The target is 30S ribosomal protein S17 from the Patescibacteria group, possibly a single domain of it: MKTYLATVVANKMPKTVVVERVIKKTHPIYKKVLLREHRLKVHTEEPLNIGDVVEIAQTRPLSKDKHFRVVSKVSLEKKV

The starting binder is a nanobody (VHH): QVQLVESGGGLVQAGDSLTLSCAASGRTDSIYWMGWFRQHPGKEREFVASIIRENGRTYYADSVKGRFTISRDDVKNMVYLQMNSLKPEDTAVYYCAALAAEYYYGGVSYEGYWGQGTQVTVSS

Predicted starting complex, target first:
């Protein structure tokens, strides 16, 4: 299962967040790095806050606009 | 491997400003984001601010919005937290944090890194 990192940018919907990925592209002629931001709705079973980093994966469509789900919330907290 | 070193903490008066710095070294090309957390006495670390390395997008906890600003210098691998209008409730140990990520066939692997922390004390 291919997974990606993304950042939560909206969280006001039930069991759904909007996340953002940044995709770098190099223009083939000018060799200039172009940044493209891609936002998508993803399904989540846990509450998430804006700014949280999540690991997401493609899944069966859960609605017409939801084809991704949260696999895990990335945590930087030390374990006890 | 990424190392993080904070600086700029200290004792200030309510209403003062202070700038924290975080220097990153090691495999800094793998950093996905950097940010700041803080820990009040007897409490868990809480998120303060973050910045995404690739596009510079920033995020803030509600308690600091409008007063704190995170910024970066990608050439020096530095991240800064400008703290204005400081209040006694901002008193905490402030930690720099980074998330490093590497993509491989089939996914992404990631690891978090923390600095040692720097004390900020705001007296009334």
């Amino acid at each position: 299962m291919k997974t990606y990192l993304a950042t939560v940018v909206a969280n006001k919907m039930p069991k759904t967040v909007v996340v953002e990925r940044v995709i770098k592209k190099t223009h083939p002629i000018y060799k200039k790095v172009l940044l493209r931001e891609h936002r998508l709705k993803v399904h989540t079973e846990e509450p998430l806050n804006i700014g949280d980093v999540v690991e997401i994966a493609q899944t069966r469509p859960l609605s017409k606009d939801k084809h991704f789900r949260v696999v895990s919330k990335v945590s930087l907290e030390k374990k006890v | 491997q990424v190392q993080l070193v904070e600086s700029g903490g200290g004792l200030v008066q309510a209403g003062d400003s202070l700038t924290l710095s975080c220097a990153a070294s090691g495999r800094t090309d793998s950093i996905y984001w950097m940010g700041w957390f803080r820990q009040h006495p007897g409490k868990e670390r809480e998120f303060v601010a973050s910045i995404i390395r690739e596009n510079g997008r920033t995020y803030y906890a509600d308690s600091v919005k409008g007063r704190f600003t995170i910024s970066r210098d990608d050439v020096k691998n530095m991240v800064y937290l400008q703290m204005n209008s400081l209040k006694p409730e901002d008193t905490a140990v402030y930690y720099c944090a980074a998330l490093a990520a590497e993509y491989y066939y089939g996914g992404v692997s990631y690891e978090g890194y923390w600095g040692q922390g720097t004390q900020v004390t705001v007296s009334s």

The site is mostly strand surface. Target Leu5, Val53, Val74 and Leu76 offer hydrophobic contacts to CDR1, CDR3 and the framework. CDR2 meets target Thr7, Ile50 and Gly51, and a charged patch of Glu20, Lys24, Glu37 and Arg39.

All structures and binding effects here come from computer models, not measurements. Numbering is sequential along each chain, with no antibody scheme. Each mutant is compared with its parent, the best design so far.

## Mutant 1

With p.Gly112Thr, binding probably deteriorates sharply. This CDR3 glycine only grazes target Leu76, and the mutant cannot be placed reliably, so contacts offer no explanation.

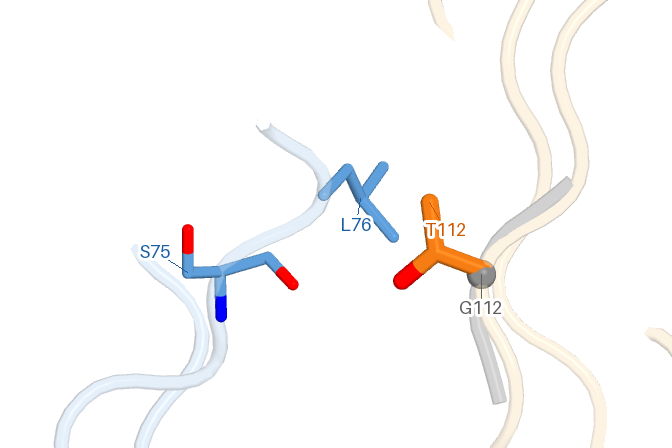
p.Gly112Thr overlaid on the parent's pose near target Ser75 and Leu76, with the old side chain gray, the new orange and target residues blue. In every panel, a dashed line is a polar contact in that particular model; the description keeps to bonds found in a majority of the models.

## Mutant 2

The binder with p.Tyr59Phe is a stronger predicted hit and becomes the parent. The CDR2 ring still lies against target Thr7, Ile50 and Gly51 and now reaches Val9, while binder Asn55 gains a hydrogen bond to target Glu20. This largely nonpolar patch presumably suits a ring with no hydroxyl to bury.

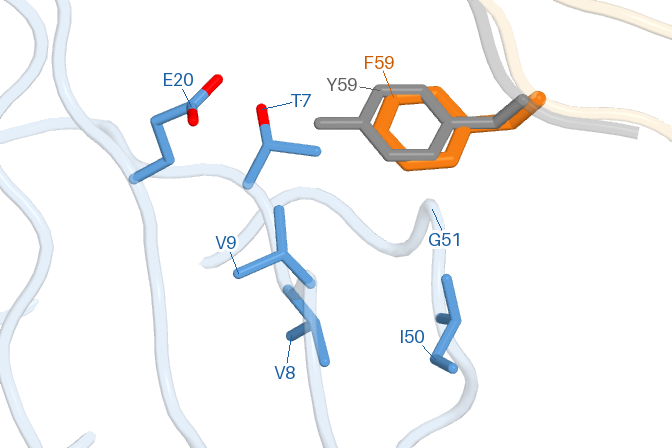
p.Tyr59Phe among target Thr7, Val9, Ile50 and Gly51.

## Mutant 3

Put simply, p.Arg57Pro is predicted to loosen the binder's hold. In CDR2, arginine forms salt bridges with target Glu20 and Glu37, whereas proline merely touches Glu20. Binder Arg53 picks up a bridge to that glutamate, apparently too little compensation, and binder Glu54 loses its bridge to target Lys24.

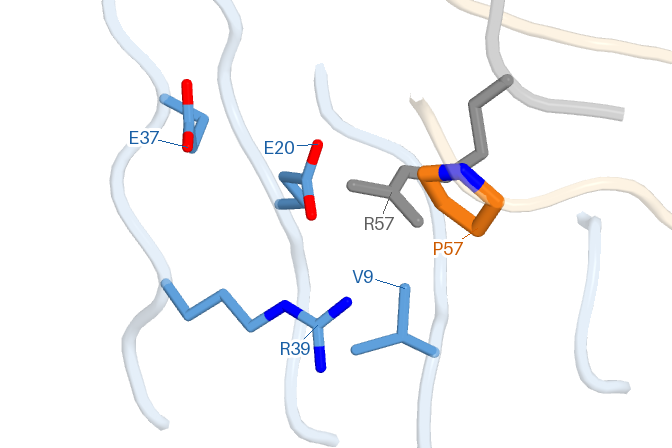
p.Arg57Pro beside target Glu20, Glu37 and Arg39.

## Mutant 4

For predicted binding, p.Tyr103Phe is a step backward. This CDR3 tyrosine rests against target Tyr4 and hydrogen-bonds to the Leu5 backbone. Phenylalanine keeps only a nonpolar contact with Leu5, and binder Val108 loses its backbone hydrogen bond to target Thr3. The hydroxyl seems to help anchor the loop.

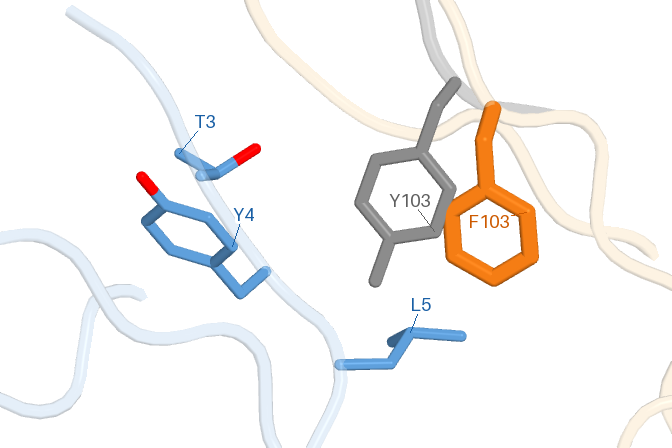
p.Tyr103Phe next to target Thr3, Tyr4 and Leu5.

## Mutant 5

With p.Arg57Tyr, binding probably falls steeply. Tyrosine touches target Glu20 and Glu37 and hydrogen-bonds to the latter, but the salt bridges go, as do binder Asn55's hydrogen bonds to those glutamates. The acidic pair appears to want a positive charge here, despite nearby target Arg39.

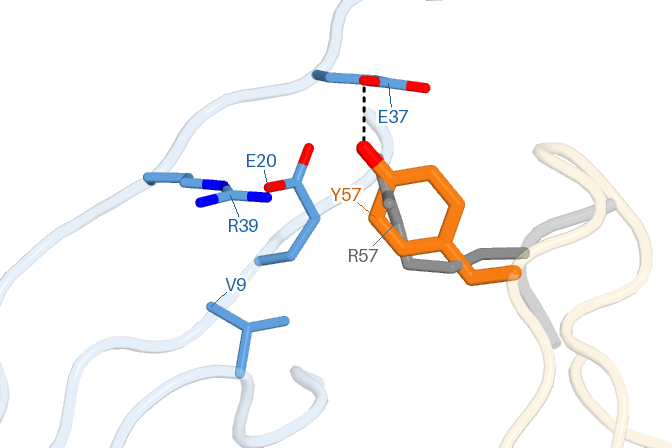
p.Arg57Tyr facing target Glu20, Glu37 and Arg39.

## Mutant 6

The binder with p.Tyr32Trp + p.Asn55Lys + p.Tyr103Ala + p.Val108Leu is a far weaker predicted hit, with no dependable pose. All three CDRs change at hydrogen-bonding positions, including Tyr32, which bonds to target Thr7 and lies against Leu5 and Val53. No single mutation can be blamed.

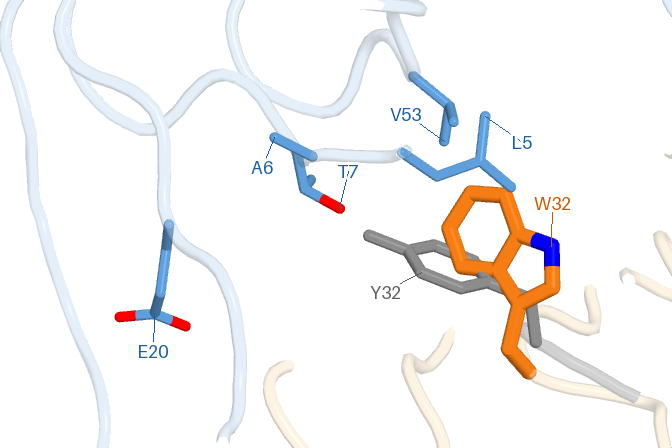
p.Tyr32Trp overlaid on the parent's pose near target Leu5, Thr7 and Val53.

## Mutant 7

p.Glu54Asp is expected to make the binder stick more tightly, and it is carried forward. Like glutamate, this CDR2 aspartate touches target Val22 and forms a salt bridge with Lys24. Binder Arg53 no longer sits close to that lysine, so the shorter acid may preserve the bridge with less repulsion nearby.

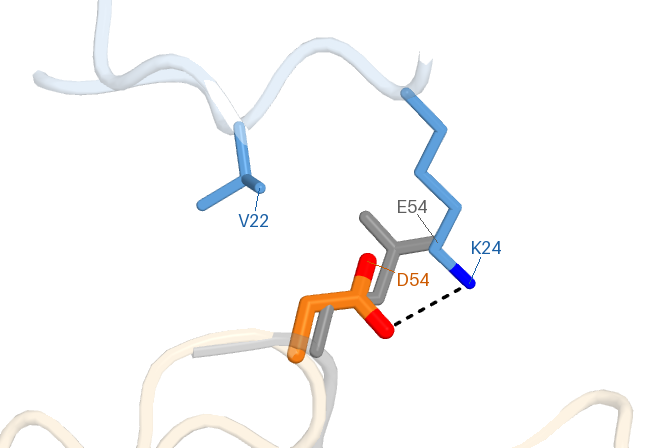
p.Glu54Asp beside target Val22 and Lys24.

## Mutant 8

In predicted binding, p.Tyr110Leu loses ground. Leucine keeps this CDR3 position's contacts with target Leu5, Glu55 and Val74. However, binder Tyr103 and Val108 leave target Tyr4, and Tyr103 loses its hydrogen bond, suggesting an indirect effect on how the loop sits.

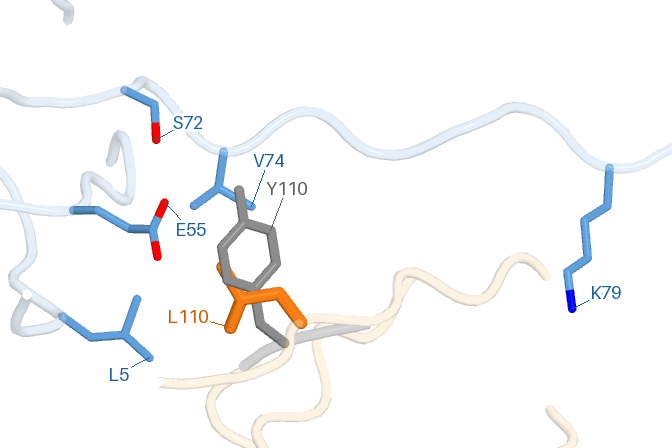
p.Tyr110Leu near target Leu5, Glu55 and Val74.

## Mutant 9

With p.Ala98Val, binding probably stays about the same, and the parent is retained. Either side chain at this CDR3 position only brushes target Leu76, so the extra bulk seems to have little to engage.

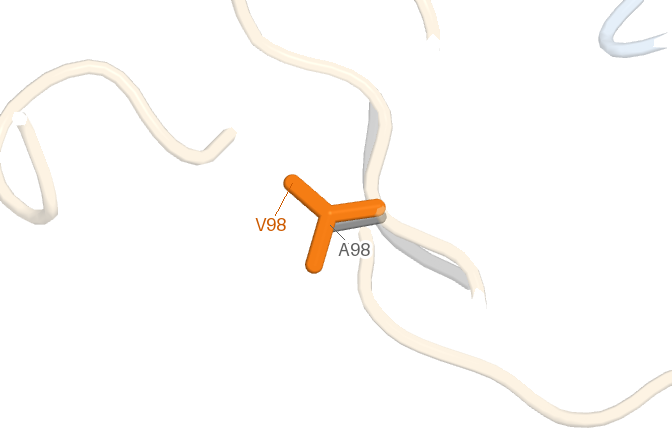
p.Ala98Val, with no target residue close enough to draw.

## Mutant 10

The binder with p.Arg57Ser + p.Phe59His + p.Tyr103Phe + p.Tyr110Phe is a much weaker predicted hit, and its placement is uncertain. It gives up the charge facing target Glu20 and Glu37 and repeats the unfavorable hydroxyl removal at 103. Both plausibly contribute, in unknown shares.

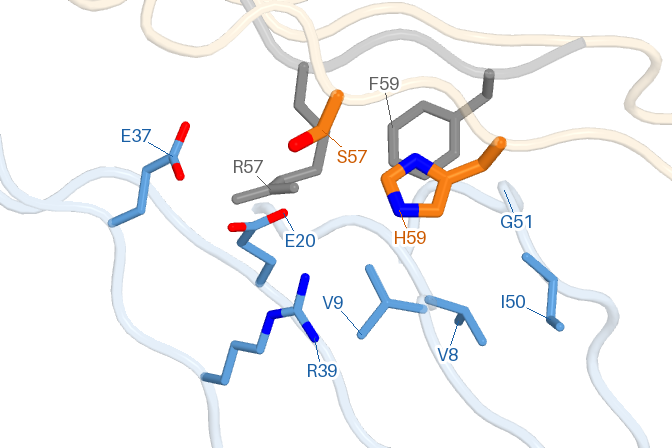
p.Phe59His and p.Arg57Ser near target Val9, Glu20, Glu37 and Ile50.

## Mutant 11

p.Ala98Arg + p.Leu99Arg + p.Gly106Trp + p.Val108Trp is predicted to leave the binder sticking far less tightly. No trustworthy pose emerges. Charge replaces a CDR3 leucine nestled against target Val53, Val74 and Leu76, while tryptophans may crowd the target's first strand. Either could matter.

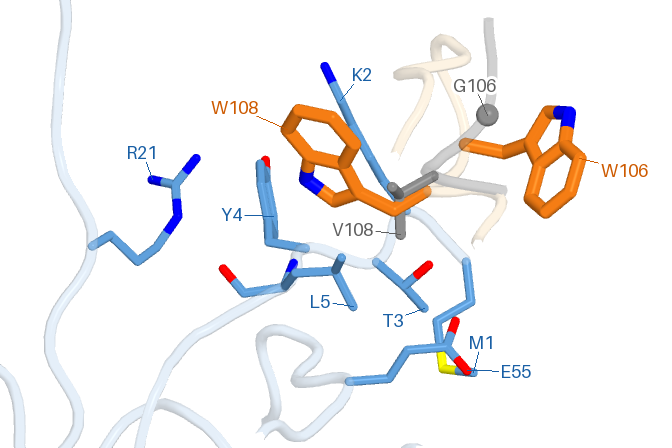
p.Val108Trp and p.Gly106Trp overlaid on the parent's pose near target Thr3, Tyr4, Leu5 and Glu55.

## Mutant 12

For predicted binding, p.Asp54Glu + p.Asn55Ser + p.Phe59Tyr + p.Tyr110Ala is a major setback, without a reliable pose. It reverses both earlier gains and shortens the side chains facing target Glu20 and Glu37 (position 55) and Leu5 and Val74 (position 110). Their effects cannot be separated.

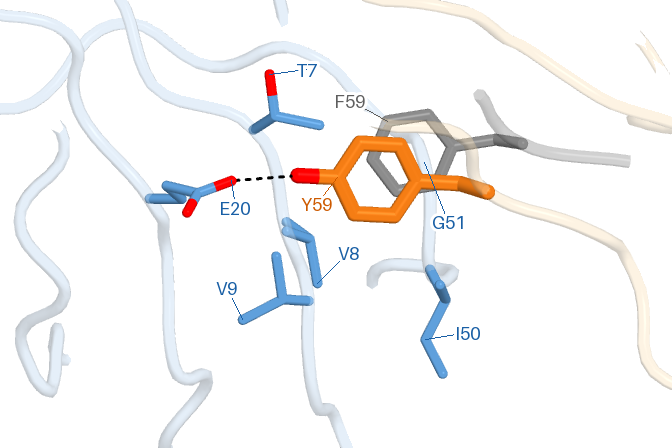
p.Phe59Tyr near target Thr7, Val9, Ile50 and Gly51.

## Mutant 13

With p.Ala98Val + p.Ala100Leu + p.Gly107Ile + p.Tyr110Val, binding probably improves, and this becomes the parent. Val110 keeps target Leu5 and Val74 but drops Glu55. Val98 and Ile107 remain peripheral, and Leu100 makes no consistent contact.

Binder Gly106 gains a backbone-to-backbone hydrogen bond with target Thr3, which binder Val108 now also rests against. CDR3 may sit better along this strand, though no one mutation earns the credit.

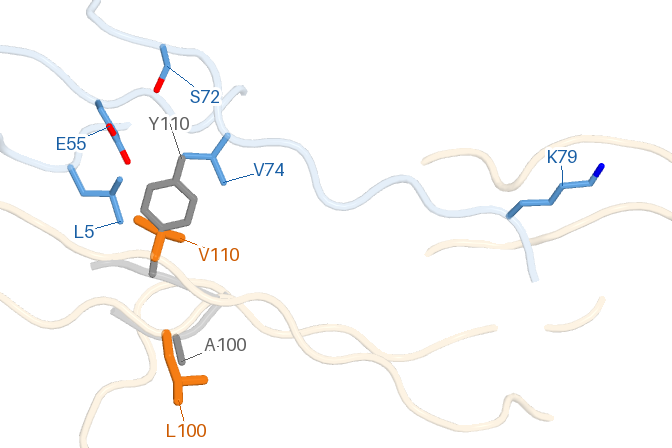
p.Tyr110Val and p.Ala100Leu, shown with target Leu5, Glu55 and Val74.

## Mutant 14

The binder with p.Asp54Glu + p.Phe59Tyr + p.Ile107Gly + p.Val110Tyr is a far weaker predicted hit. These reversions largely keep their own contacts, and Tyr110 even hydrogen-bonds to target Glu55. But binder Gly106 loses its bond to target Thr3, and binder Leu99 leaves target Val53. Val98 and Leu100 alone apparently cannot sustain the gains.

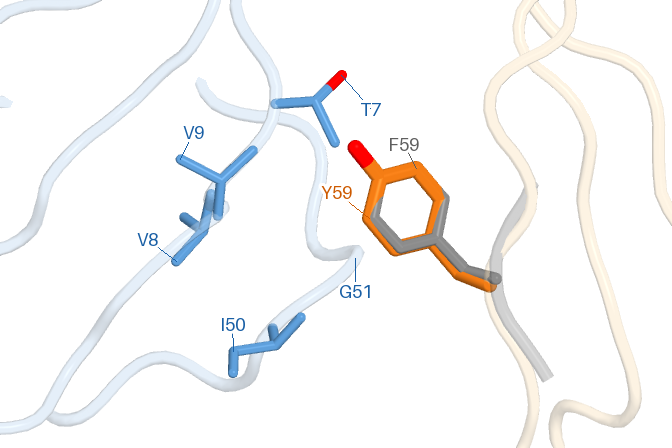
p.Phe59Tyr against target Thr7, Ile50 and Gly51.

## Mutant 15

p.Asn55Arg is expected to weaken the binder's grip greatly. Asparagine hydrogen-bonds to target Glu20 and Glu37. Arginine still touches Val22 and Glu37 but bonds to the Leu35 backbone instead, and binder Arg57 loses its bridge to target Glu37. The long side chain seems to disrupt this network despite its complementary charge.

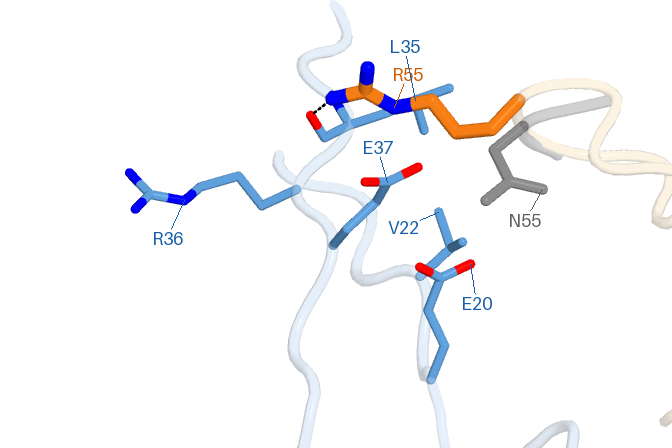
p.Asn55Arg among target Glu20, Val22, Leu35 and Glu37.

## Mutant 16

In predicted binding, p.Tyr103Ile is a step down. Isoleucine keeps neither the contact with target Tyr4 nor the bond to the Leu5 backbone. Binder Gly106 and Val108 also lose their hydrogen bonds to target Thr3, again suggesting that the tyrosine anchors the loop.

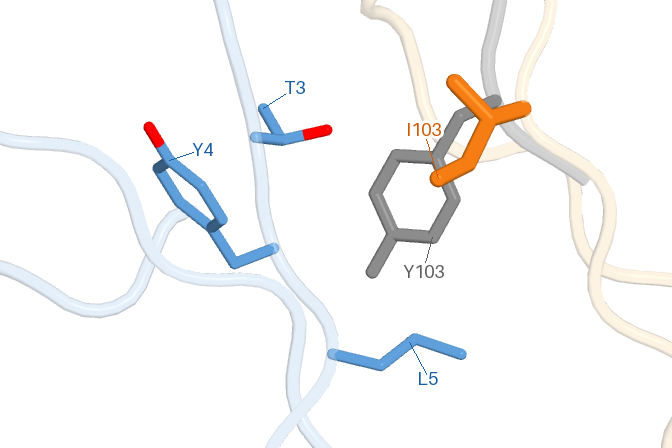
p.Tyr103Ile beside target Thr3, Tyr4 and Leu5.

## Mutant 17

With p.Ile52Val + p.Ile107Met + p.Val108Ile + p.Gly112Thr, binding probably deteriorates. Val52 still touches target Thr7 and Met107 stays marginal, but Ile108 lacks valine's Thr3 hydrogen bond and Glu55 contact. Thr112 meets target Leu76 and bonds to the Ser75 backbone, so threonine can fit in this background. The cause remains unresolved.

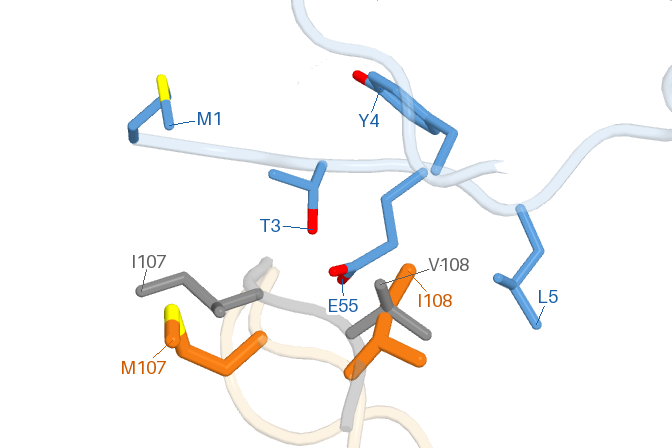
p.Val108Ile and p.Ile107Met near target Met1, Thr3, Tyr4 and Leu5.

## Mutant 18

The binder with p.Tyr32Asp + p.Phe59Ser + p.Val98Ile + p.Tyr113Lys is a much weaker predicted hit, and the model cannot settle on a pose. Positions 98 and 113 only skim target Leu76. Losing the rings that cover target Leu5, Val53 and Ile50 is a likelier cause, though not isolated.

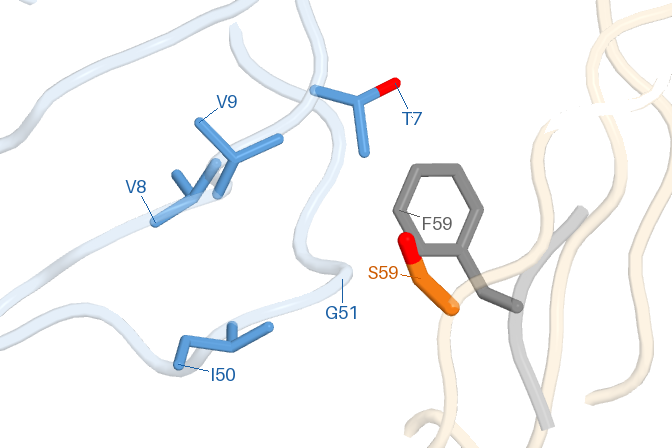
p.Phe59Ser near target Thr7, Ile50 and Gly51.

## Mutant 19

Put simply, p.Asn55His is predicted to make the binder stick less tightly. Histidine retains the contact with target Val22 and the hydrogen bond to Glu20, but touches Glu37 without bonding. Asparagine's compact amide seems better shaped to engage both glutamates.

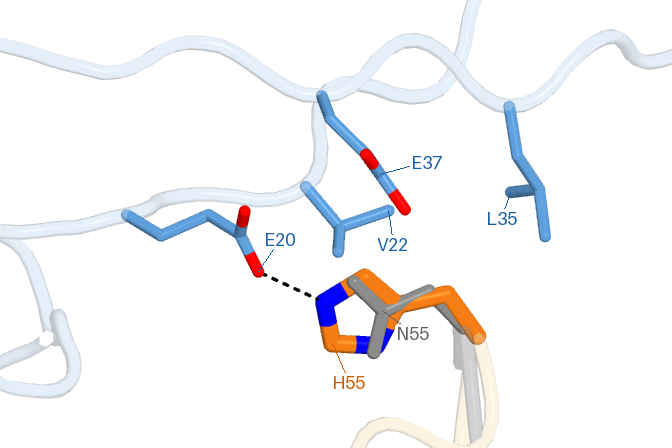
p.Asn55His beside target Glu20, Val22 and Glu37.

## The resulting design

The best design is mutant 13, carrying p.Glu54Asp + p.Tyr59Phe + p.Ala98Val + p.Ala100Leu + p.Gly107Ile + p.Tyr110Val. It is predicted to bind far better than the start, with a confidently modelled interface.

Its sequence is: QVQLVESGGGLVQAGDSLTLSCAASGRTDSIYWMGWFRQHPGKEREFVASIIRDNGRTFYADSVKGRFTISRDDVKNMVYLQMNSLKPEDTAVYYCAVLLAEYYYGIVSVEGYWGQGTQVTVSS

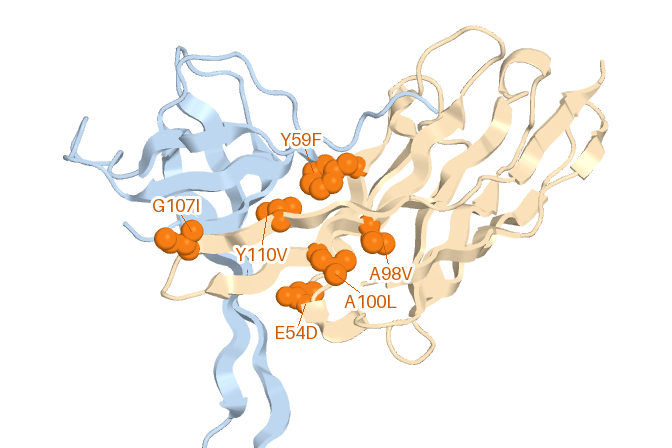
The final complex, with the target pale blue, the binder pale orange and side chains that differ from the start as orange spheres.

## What this target wants

In CDR2, the predictions favor a short acid at 54 for target Lys24, asparagine at 55 and arginine at 57 for target Glu20 and Glu37, and phenylalanine at 59 over target Thr7, Ile50 and Gly51.

In CDR3, they favor tyrosine at 103 and a loop whose backbone, at Gly106 and Val108, bonds to target Thr3. Ile107 and Val110 are supported only in combination. Binder Tyr32, Trp33, Leu99, Val110 and Trp114 cover the hydrophobic surface of target Leu5, Val53, Val74 and Leu76, which argues for keeping them aromatic or aliphatic.

The predictions disfavor enlarging residue 55, removing the charge at 57 or the hydroxyl at 103, introducing leucine at 110 or threonine at 112 alone, and changing several anchoring residues at once.